# Side-chain changes in a nanobody against a bacterial SDR oxidoreductase

A helical glutamate stands out in this binding site, offering a negative charge beside a largely hydrophobic stretch of β-sheet. It belongs to the target, a bacterial NAD(P)-dependent oxidoreductase of the SDR family, whose sequence here may cover only one domain. All structures and effects described below are model predictions, untested by experiment.

Target: MNAPSRTAIITGAGSGVGRAAALALHSEGYAVTLAGRREKTLEETATLASSSGERTLVIPTDVTDAGSVRKPV

Starting nanobody: QVQLVESGGALVQPGGSLRLSCAASGFTISNLAARWYRQAPGKEREWVAGMNEDGDLTSYEDSVKGRFTISRDDARNTVYLQMNSLKPEDTAVYYCNVRRGRNYWGQGTQVTVSS

In silico complex, binder last:
């Protein structure tokens, strides 16, 4: 199957208006790239869009401390 | 032990091309999302390119769109970043990222674009 022809990058996709826009576009058949600060909230949006993760890509932008040391709260 | 190792960074002239490699060991990268980030001196690490688990969605930051291509070779357990038409603004350490329950990062490979 060819790559989807309708794609969008949504910023702030982890909550609020960005999440709602991402879900609406995904329900219309778009492939959506979900960008935002917190990976967990972006993953929540991806799961809400599709349980299998179909046509989603999660892109966290706050990666300065990812996977190295315990972060301060 | 799980490890990602980037390679392929070099000094190149503007307009040049490089292919970066990110080889995984200790786990299989097929069906995992993969991403490239970069960090220039004094700047925050920024997203460059990404590919979803199935490989049917790739996405790029605006400044590299049309010049950079992310790909994955499952037989070699390796993610690539093909970089064409390189500009001085592309100078940075490039990092590979793969998520498998948690995020894994390589140590980075230096790309320098200078005349």
């Amino acid at each position: 199957m060819n790559a989807p022809s309708r794609t969008a990058i949504i910023t702030g996709a982890g909550s609020g208006v960005g999440r709602a826009a991402a879900l609406a576009l995904h329900s219309e058949g778009y492939a959506v790239t979900l960008a935002g600060r917190r990976e967990k909230t972006l993953e929540e949006t991806a799961t809400l869009a599709s349980s299998s993760g179909e046509r989603t890509l999660v892109i966290p932008t706050d990666v300065t401390d990812a996977g190295s040391v315990r972060k301060p709260v | 032990q799980v490890q990602l190792v980037e390679s392929g960074g070099a000094l190149v002239q503007p307009g040049g091309s490089l292919r970066l490699s990110c080889a995984a060991s200790g786990f299989t990268i097929s069906n995992l999302a993969a991403r490239w980030y970069r960090q220039a001196p004094g700047k925050e690490r920024e997203w460059v390119a990404g590919m979803n688990e199935d490989g049917d969605l790739t996405s790029y930051e605006d400044s590299v769109k049309g010049r950079f291509t992310i790909s994955r070779d499952d037989a070699r357990n390796t993610v690539y970043l093909q970089m064409n038409s390189l500009k001085p603004e592309d100078t940075a350490v490039y990092y590979c990222n793969v998520r498998r329950g948690r995020n894994y990062w390589g140590q980075g490979t230096q790309v320098t674009v200078s005349s």

Numbering is sequential along each chain, not by an antibody scheme. Initially, binder R35, R99 and N103 surround that glutamate, target E39. CDR2 lies against the target's strands, and framework residues cover target I59 and V63. Every change is in the binder, and each mutant is compared with its parent, the best design up to that point.

## R35K and N103H

R35 in CDR1 forms a salt bridge with target E39, hydrogen-bonds to the V58 backbone and rests against I59 and P60. N103 in CDR3 hydrogen-bonds to E39. The mutant is predicted to bind far more weakly, with no reliable pose. Altering both partners of E39 together may be disruptive, but neither change can be blamed individually.

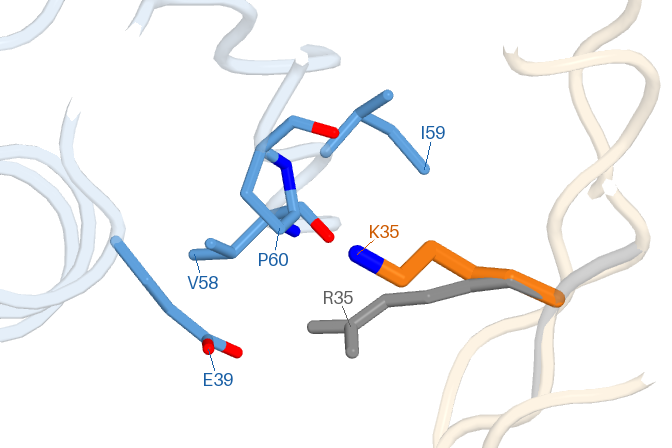
R35K near target E39, V58, I59 and P60, overlaid on the parent's pose, with the old side chain gray, the new one orange and target residues blue. Dashes in these pictures mark polar contacts in a single prediction; the text follows the consensus of the predictions, so the two can differ.

## D54K, R99K and N103H

D54 in CDR2 has no stable target contact. In CDR3, R99 forms salt bridges with target E39 and E43, while N103 hydrogen-bonds to E39. Predicted affinity increases, and this mutant becomes the parent.

K99 keeps both salt bridges, and H103 adds packing against E39 to the hydrogen bond. K54 reaches target S52. Elsewhere, binder D56 engages target R55 and binder W47 meets target I9, although R35 loses its salt bridge. Replacing an acid with lysine near target E54 may help, but the credit belongs to the changes as a set.

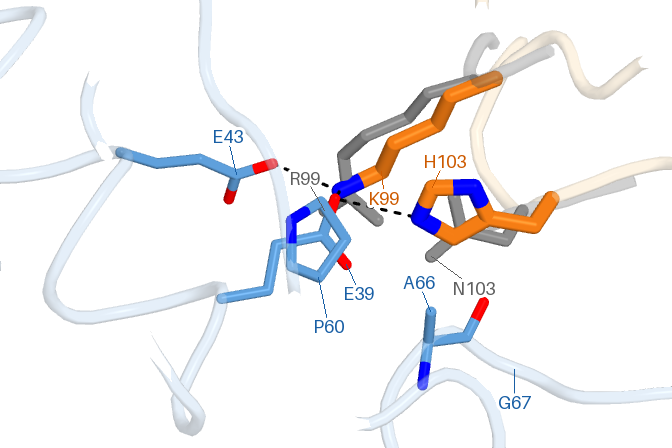
N103H and R99K with target E39, E43 and P60.

## G50A and S59F

Within CDR2, G50 only grazes target L57, and S59 hydrogen-bonds to target T33. Predicted affinity is about the same, so the parent stays. In a different pose, A50 contacts target L57 and F59 spreads across target I9, T33, L57 and I59. The added hydrophobic contact may simply offset the lost hydrogen bond.

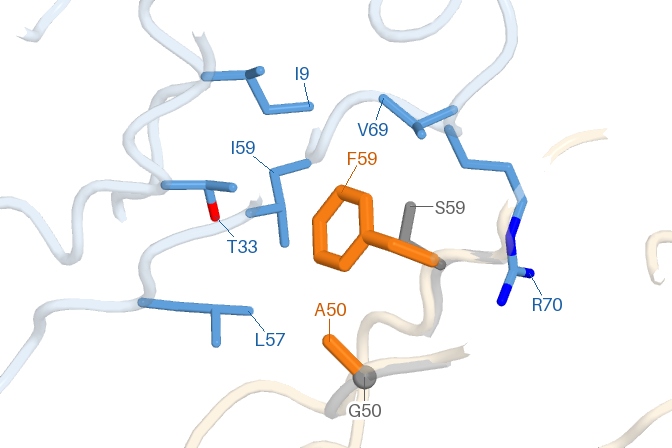
S59F and G50A near target I9, T33, L57 and I59, with the parent overlaid on the new pose.

## R35E and N52Y

R35 and the CDR2 residue N52 hydrogen-bond to the target backbone at V58 and T56, respectively. This mutant is expected to be a much weaker binder, and the model cannot place it confidently. Glutamate cannot donate the bond that arginine does and brings negative charge near target E39, while tyrosine may be too large to replace asparagine against the strand.

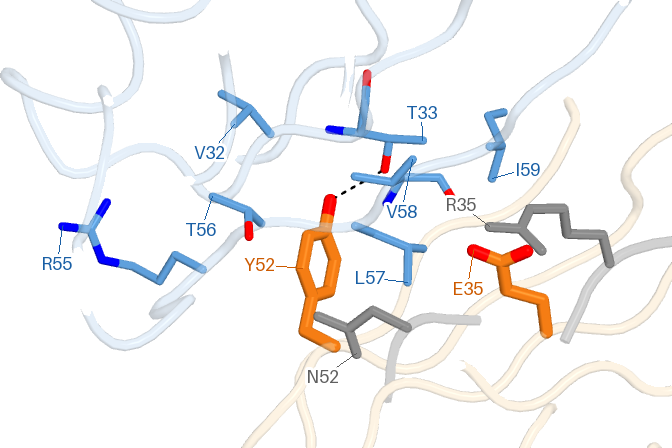
N52Y and R35E with target T56, L57, V58 and I59.

## G50S and L57I

G50 makes only glancing contact with target L57, whereas the binder's own L57, in CDR2, sits against target A31, T56 and L57. Predicted affinity decreases sharply, and no dependable pose emerges. Isoleucine branches closer to the backbone than leucine and may fit this surface poorly. A polar serine beside the target's leucine could also contribute.

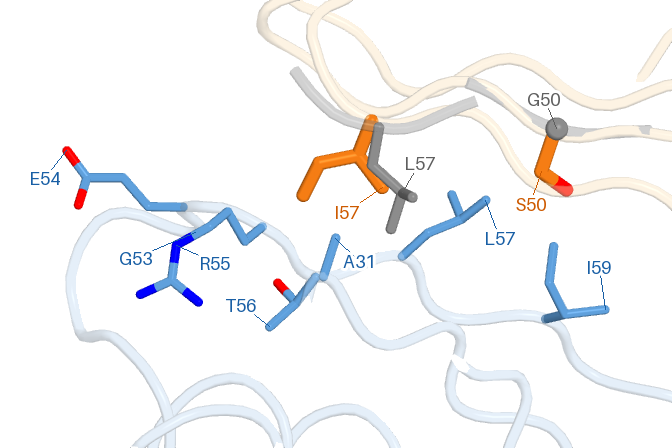
L57I and G50S near target A31, T56 and L57, overlaid on the parent's pose.

## K54D and L57E

Binder K54 touches target S52, and binder L57 covers target A31, T56 and L57. With acids at both positions, the nanobody is predicted to bind much more weakly and has no trustworthy pose. The starting design docks with D54, so suspicion falls mainly on E57, which would put a charge against a largely nonpolar patch.

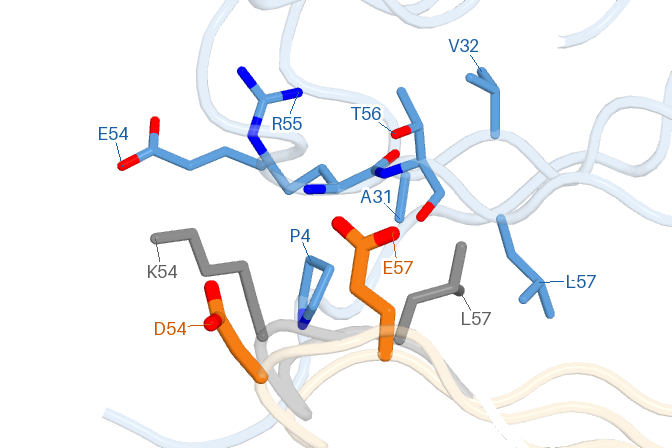
L57E and K54D near target A31, E54, T56 and L57, overlaid on the parent's pose.

## R35I, S59W and K99Q

R35 hydrogen-bonds to the target V58 backbone, S59 does so to target T33, and K99 pairs with target E39 and E43. The result is a large decrease in predicted affinity, without a convincing pose. Isoleucine has no side-chain donor, neutral glutamine cannot form salt bridges, and tryptophan is far bulkier than serine. Any of these could be responsible.

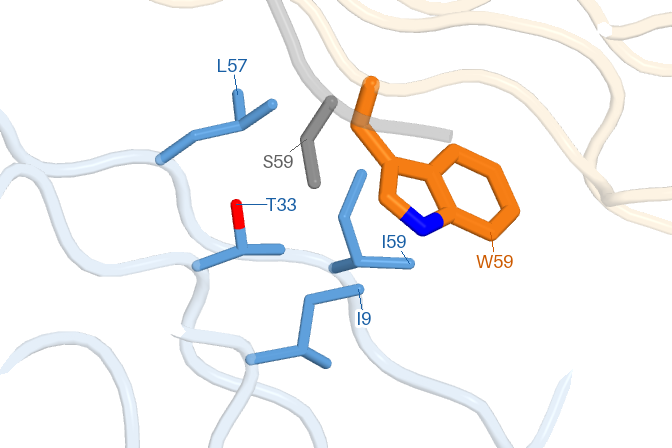
S59W with target I9, T33, L57 and I59.

## A34V and R35K

A34 in CDR1 makes no lasting contact with the target. Its neighbor R35 bonds to the target V58 backbone and leans on I59. This mutant is expected to be a stronger binder, and both changes are carried forward.

K35 reproduces the arginine's contacts and V34 adds none, so contacts do not explain the gain. Valine might stabilize the nanobody locally. R35K and N103H, unfavorable together in the first mutant, now coexist, which suggests that their effect depends on the surrounding sequence.

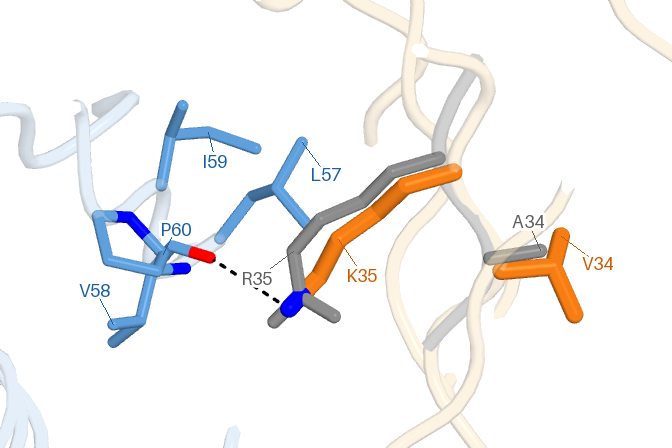
R35K and A34V with target L57, V58, I59 and P60.

## L57V and S59A

Binder L57 now lies against target A31, V32, T56 and L57, and S59 retains its hydrogen bond to target T33. Predicted affinity falls steeply. The nanobody adopts another pose, in which V57 merely brushes the sheet and A59 touches target I59. Shortening the leucine and removing the serine hydroxyl probably loosen the hold of CDR2.

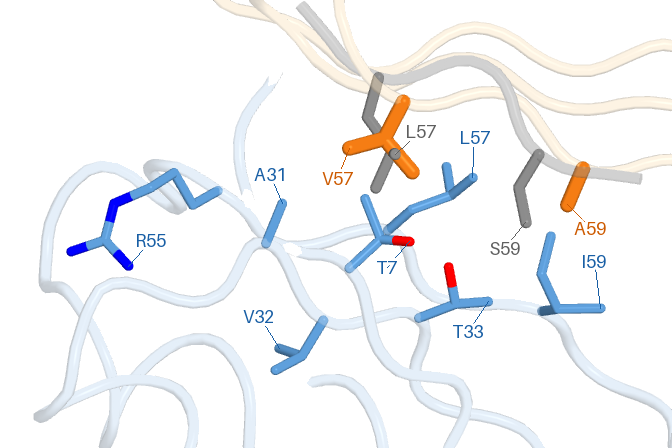
L57V and S59A with target A31, T33, L57 and I59.

## G55Y and T58I

Neither G55 nor T58, both in CDR2, is in steady contact with the target. The mutant is predicted to bind more tightly and becomes the parent. Y55 and I58 make no steady contact either, but framework W47 gains one with target T33. The effect is presumably indirect, perhaps through the shape of CDR2, and cannot be assigned to either change.

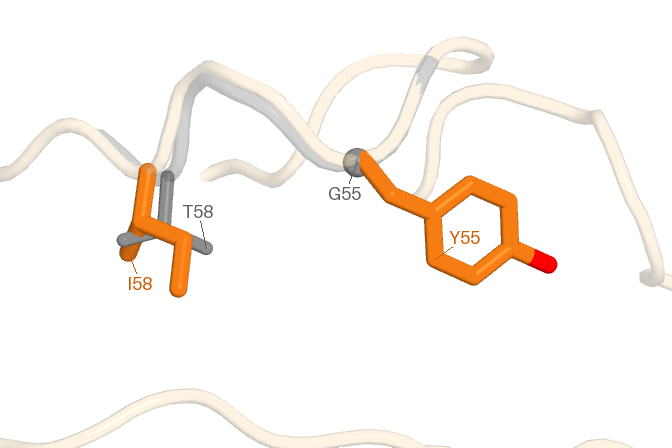
G55Y and T58I, with no target residue close enough to be drawn.

## D56H and R102K

D56 in CDR2 rests against target R55 and hydrogen-bonds to its backbone, while R102 in CDR3 has no persistent contact. A much weaker binder is expected from this pair, and the parent is kept.

H56 touches target P4, A31 and R55 but lacks the hydrogen bond, and K102 remains unengaged. The pose shifts: binder Y37 loses its bond to the target P60 backbone and its contact with V63, and binder K35 leaves target I59. New framework contacts apparently fail to compensate, suggesting that D56 helps hold the nanobody in register.

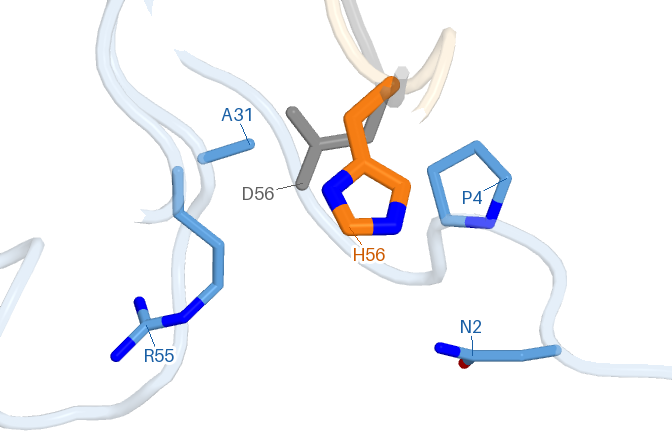
D56H near target P4, A31 and R55, with the parent overlaid on the new pose.

## L57I and R102Y

In this parent, binder L57 spans target T7, A31, V32, T56 and L57, whereas R102 has no stable partner. Predicted affinity decreases greatly. I57 keeps target A31, V32 and L57 but loses T7 and T56, and Y102 finds no partner. The smaller footprint suggests that leucine's shape matters, though a cost from replacing R102 cannot be excluded.

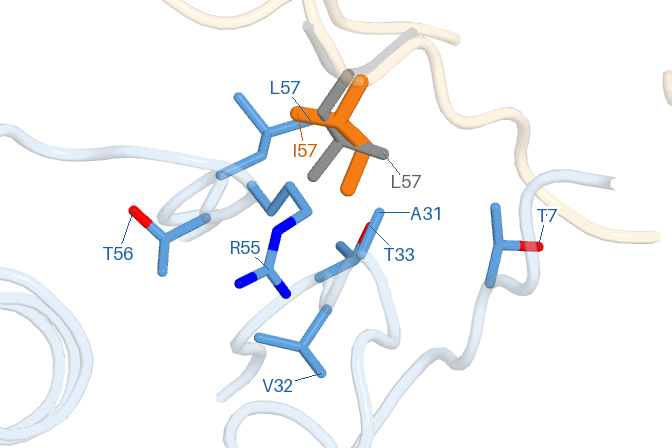
L57I with target T7, A31, V32, T56 and L57.

## K54Y and R102N

Binder K54 runs along the target loop formed by S52, G53 and E54, and R102 makes no steady contact. This mutant is predicted to bind far more weakly. Y54 hydrogen-bonds to the S52 backbone but no longer reaches E54, and N102 stays unengaged. Binder Y37 and W47 also lose target V63 and T33, respectively. Losing the positive charge near the loop's glutamate may outweigh the new bond, although R102 could matter indirectly.

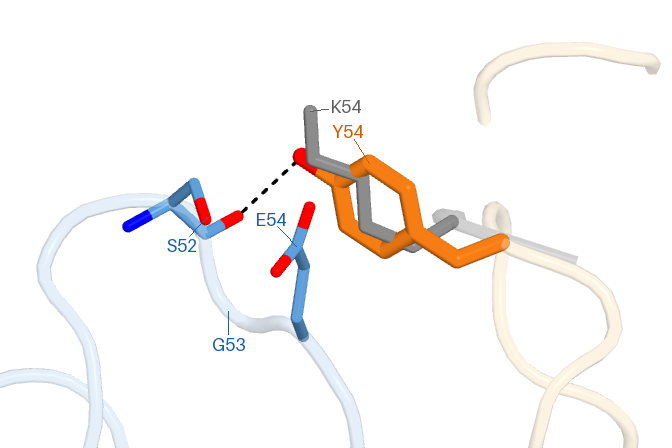
K54Y with target S52, G53 and E54.

## K35R and G50L

K35 bonds to the target V58 backbone and contacts I59, while G50 scarcely meets target L57. Predicted affinity drops heavily, and the pose becomes uncertain. Arginine works at position 35 in earlier parents, so L50 is the likelier cause. It may crowd a space that admits alanine only in an altered pose.

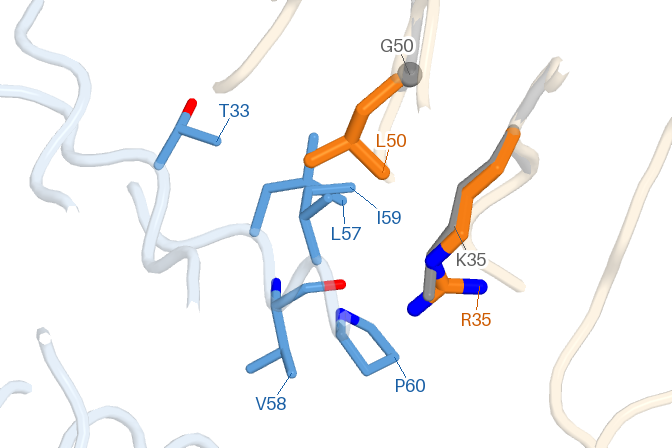
K35R and G50L near target L57, V58 and I59, overlaid on the parent's pose.

## M51Y, K54H and D56Y

In CDR2, M51 lightly touches target L57, K54 follows the target loop from S52 to E54, and D56 bonds to the target R55 backbone. The mutant is expected to be a far weaker binder, with no well-defined pose. These rings may crowd CDR2, and they remove charges that complement target E54 and R55. Their separate effects are unknown.

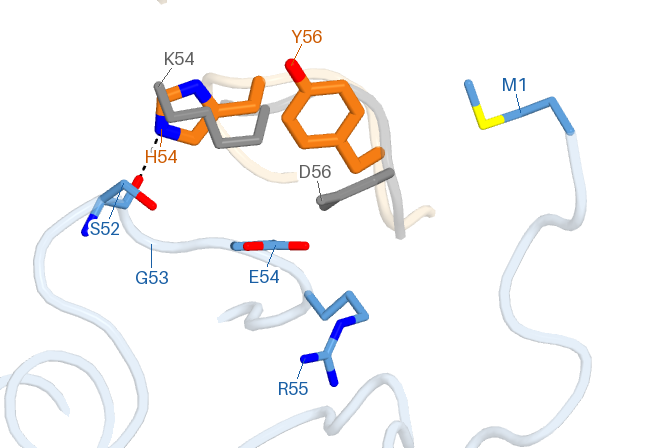
D56Y and K54H with target S52, G53, E54 and R55.

## N52H and K54T

N52 hydrogen-bonds to the target T56 backbone and contacts target L57, while K54 lies along the adjoining target loop. Predicted affinity decreases by a wide margin. The nanobody docks differently, with H52 just skimming target T56 and T54 only brushing target N2. Losing both the backbone bond and the lysine's reach probably releases CDR2.

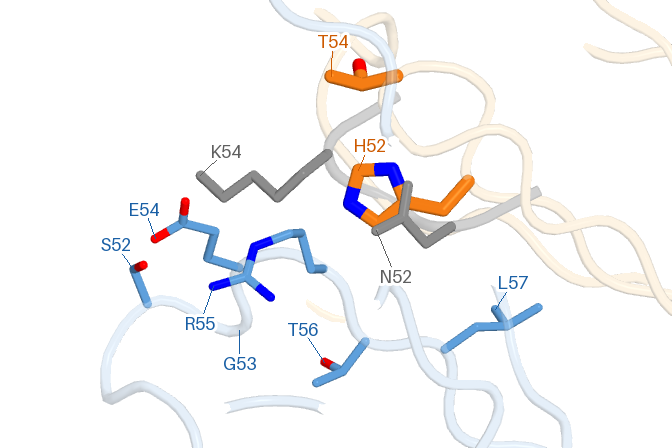
N52H and K54T with target S52, G53, E54, T56 and L57.

## What this target wants from a binder

The best design is the G55Y and T58I mutant, which also carries A34V, R35K, D54K, R99K and N103H. Its interface is modelled with confidence, and it is predicted to bind far more tightly than the starting nanobody.

Final nanobody: QVQLVESGGALVQPGGSLRLSCAASGFTISNLAVKWYRQAPGKEREWVAGMNEKYDLISYEDSVKGRFTISRDDARNTVYLQMNSLKPEDTAVYYCNVKRGRHYWGQGTQVTVSS

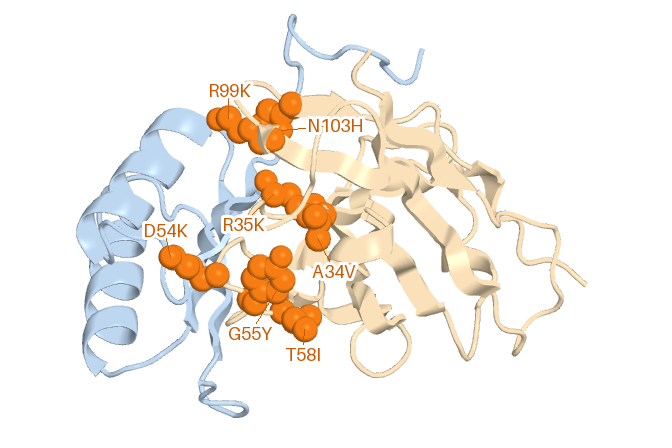
The final complex, with the target pale blue, the binder pale orange and side chains that differ from the start shown as orange spheres.

The predictions favor a binder that hydrogen-bonds along the target's exposed backbone. Binder D56, N52, K35 and Y37 do this at target R55, T56, V58 and P60, respectively. Position 35 suits a long, positive donor, with lysine or arginine workable depending on context. Positions 52 and 56 appear to prefer compact polar side chains.

Over the sheet, the favored arrangement is leucine at binder position 57, glycine or perhaps alanine at 50, and serine at 59 bonding to target T33, although phenylalanine with A50 fares about as well. Framework W47 covers target I9, T33 and I59, while Y37 and W105 meet target V63, but these binder residues are never varied. At the acidic edges, the predictions favor binder K99 and H103 at the helix bearing E39 and E43, and binder K54 beside the loop bearing E54. Binder V34, Y55 and I58 accompany gains without steady target contact.

The predictions disfavor β-branched or acidic residues at binder position 57, rings at 52, 54 or 56, bulk at 50, and loss of positive charge at 35 or 99. Because every mutant combines changes, each of these preferences remains an inference.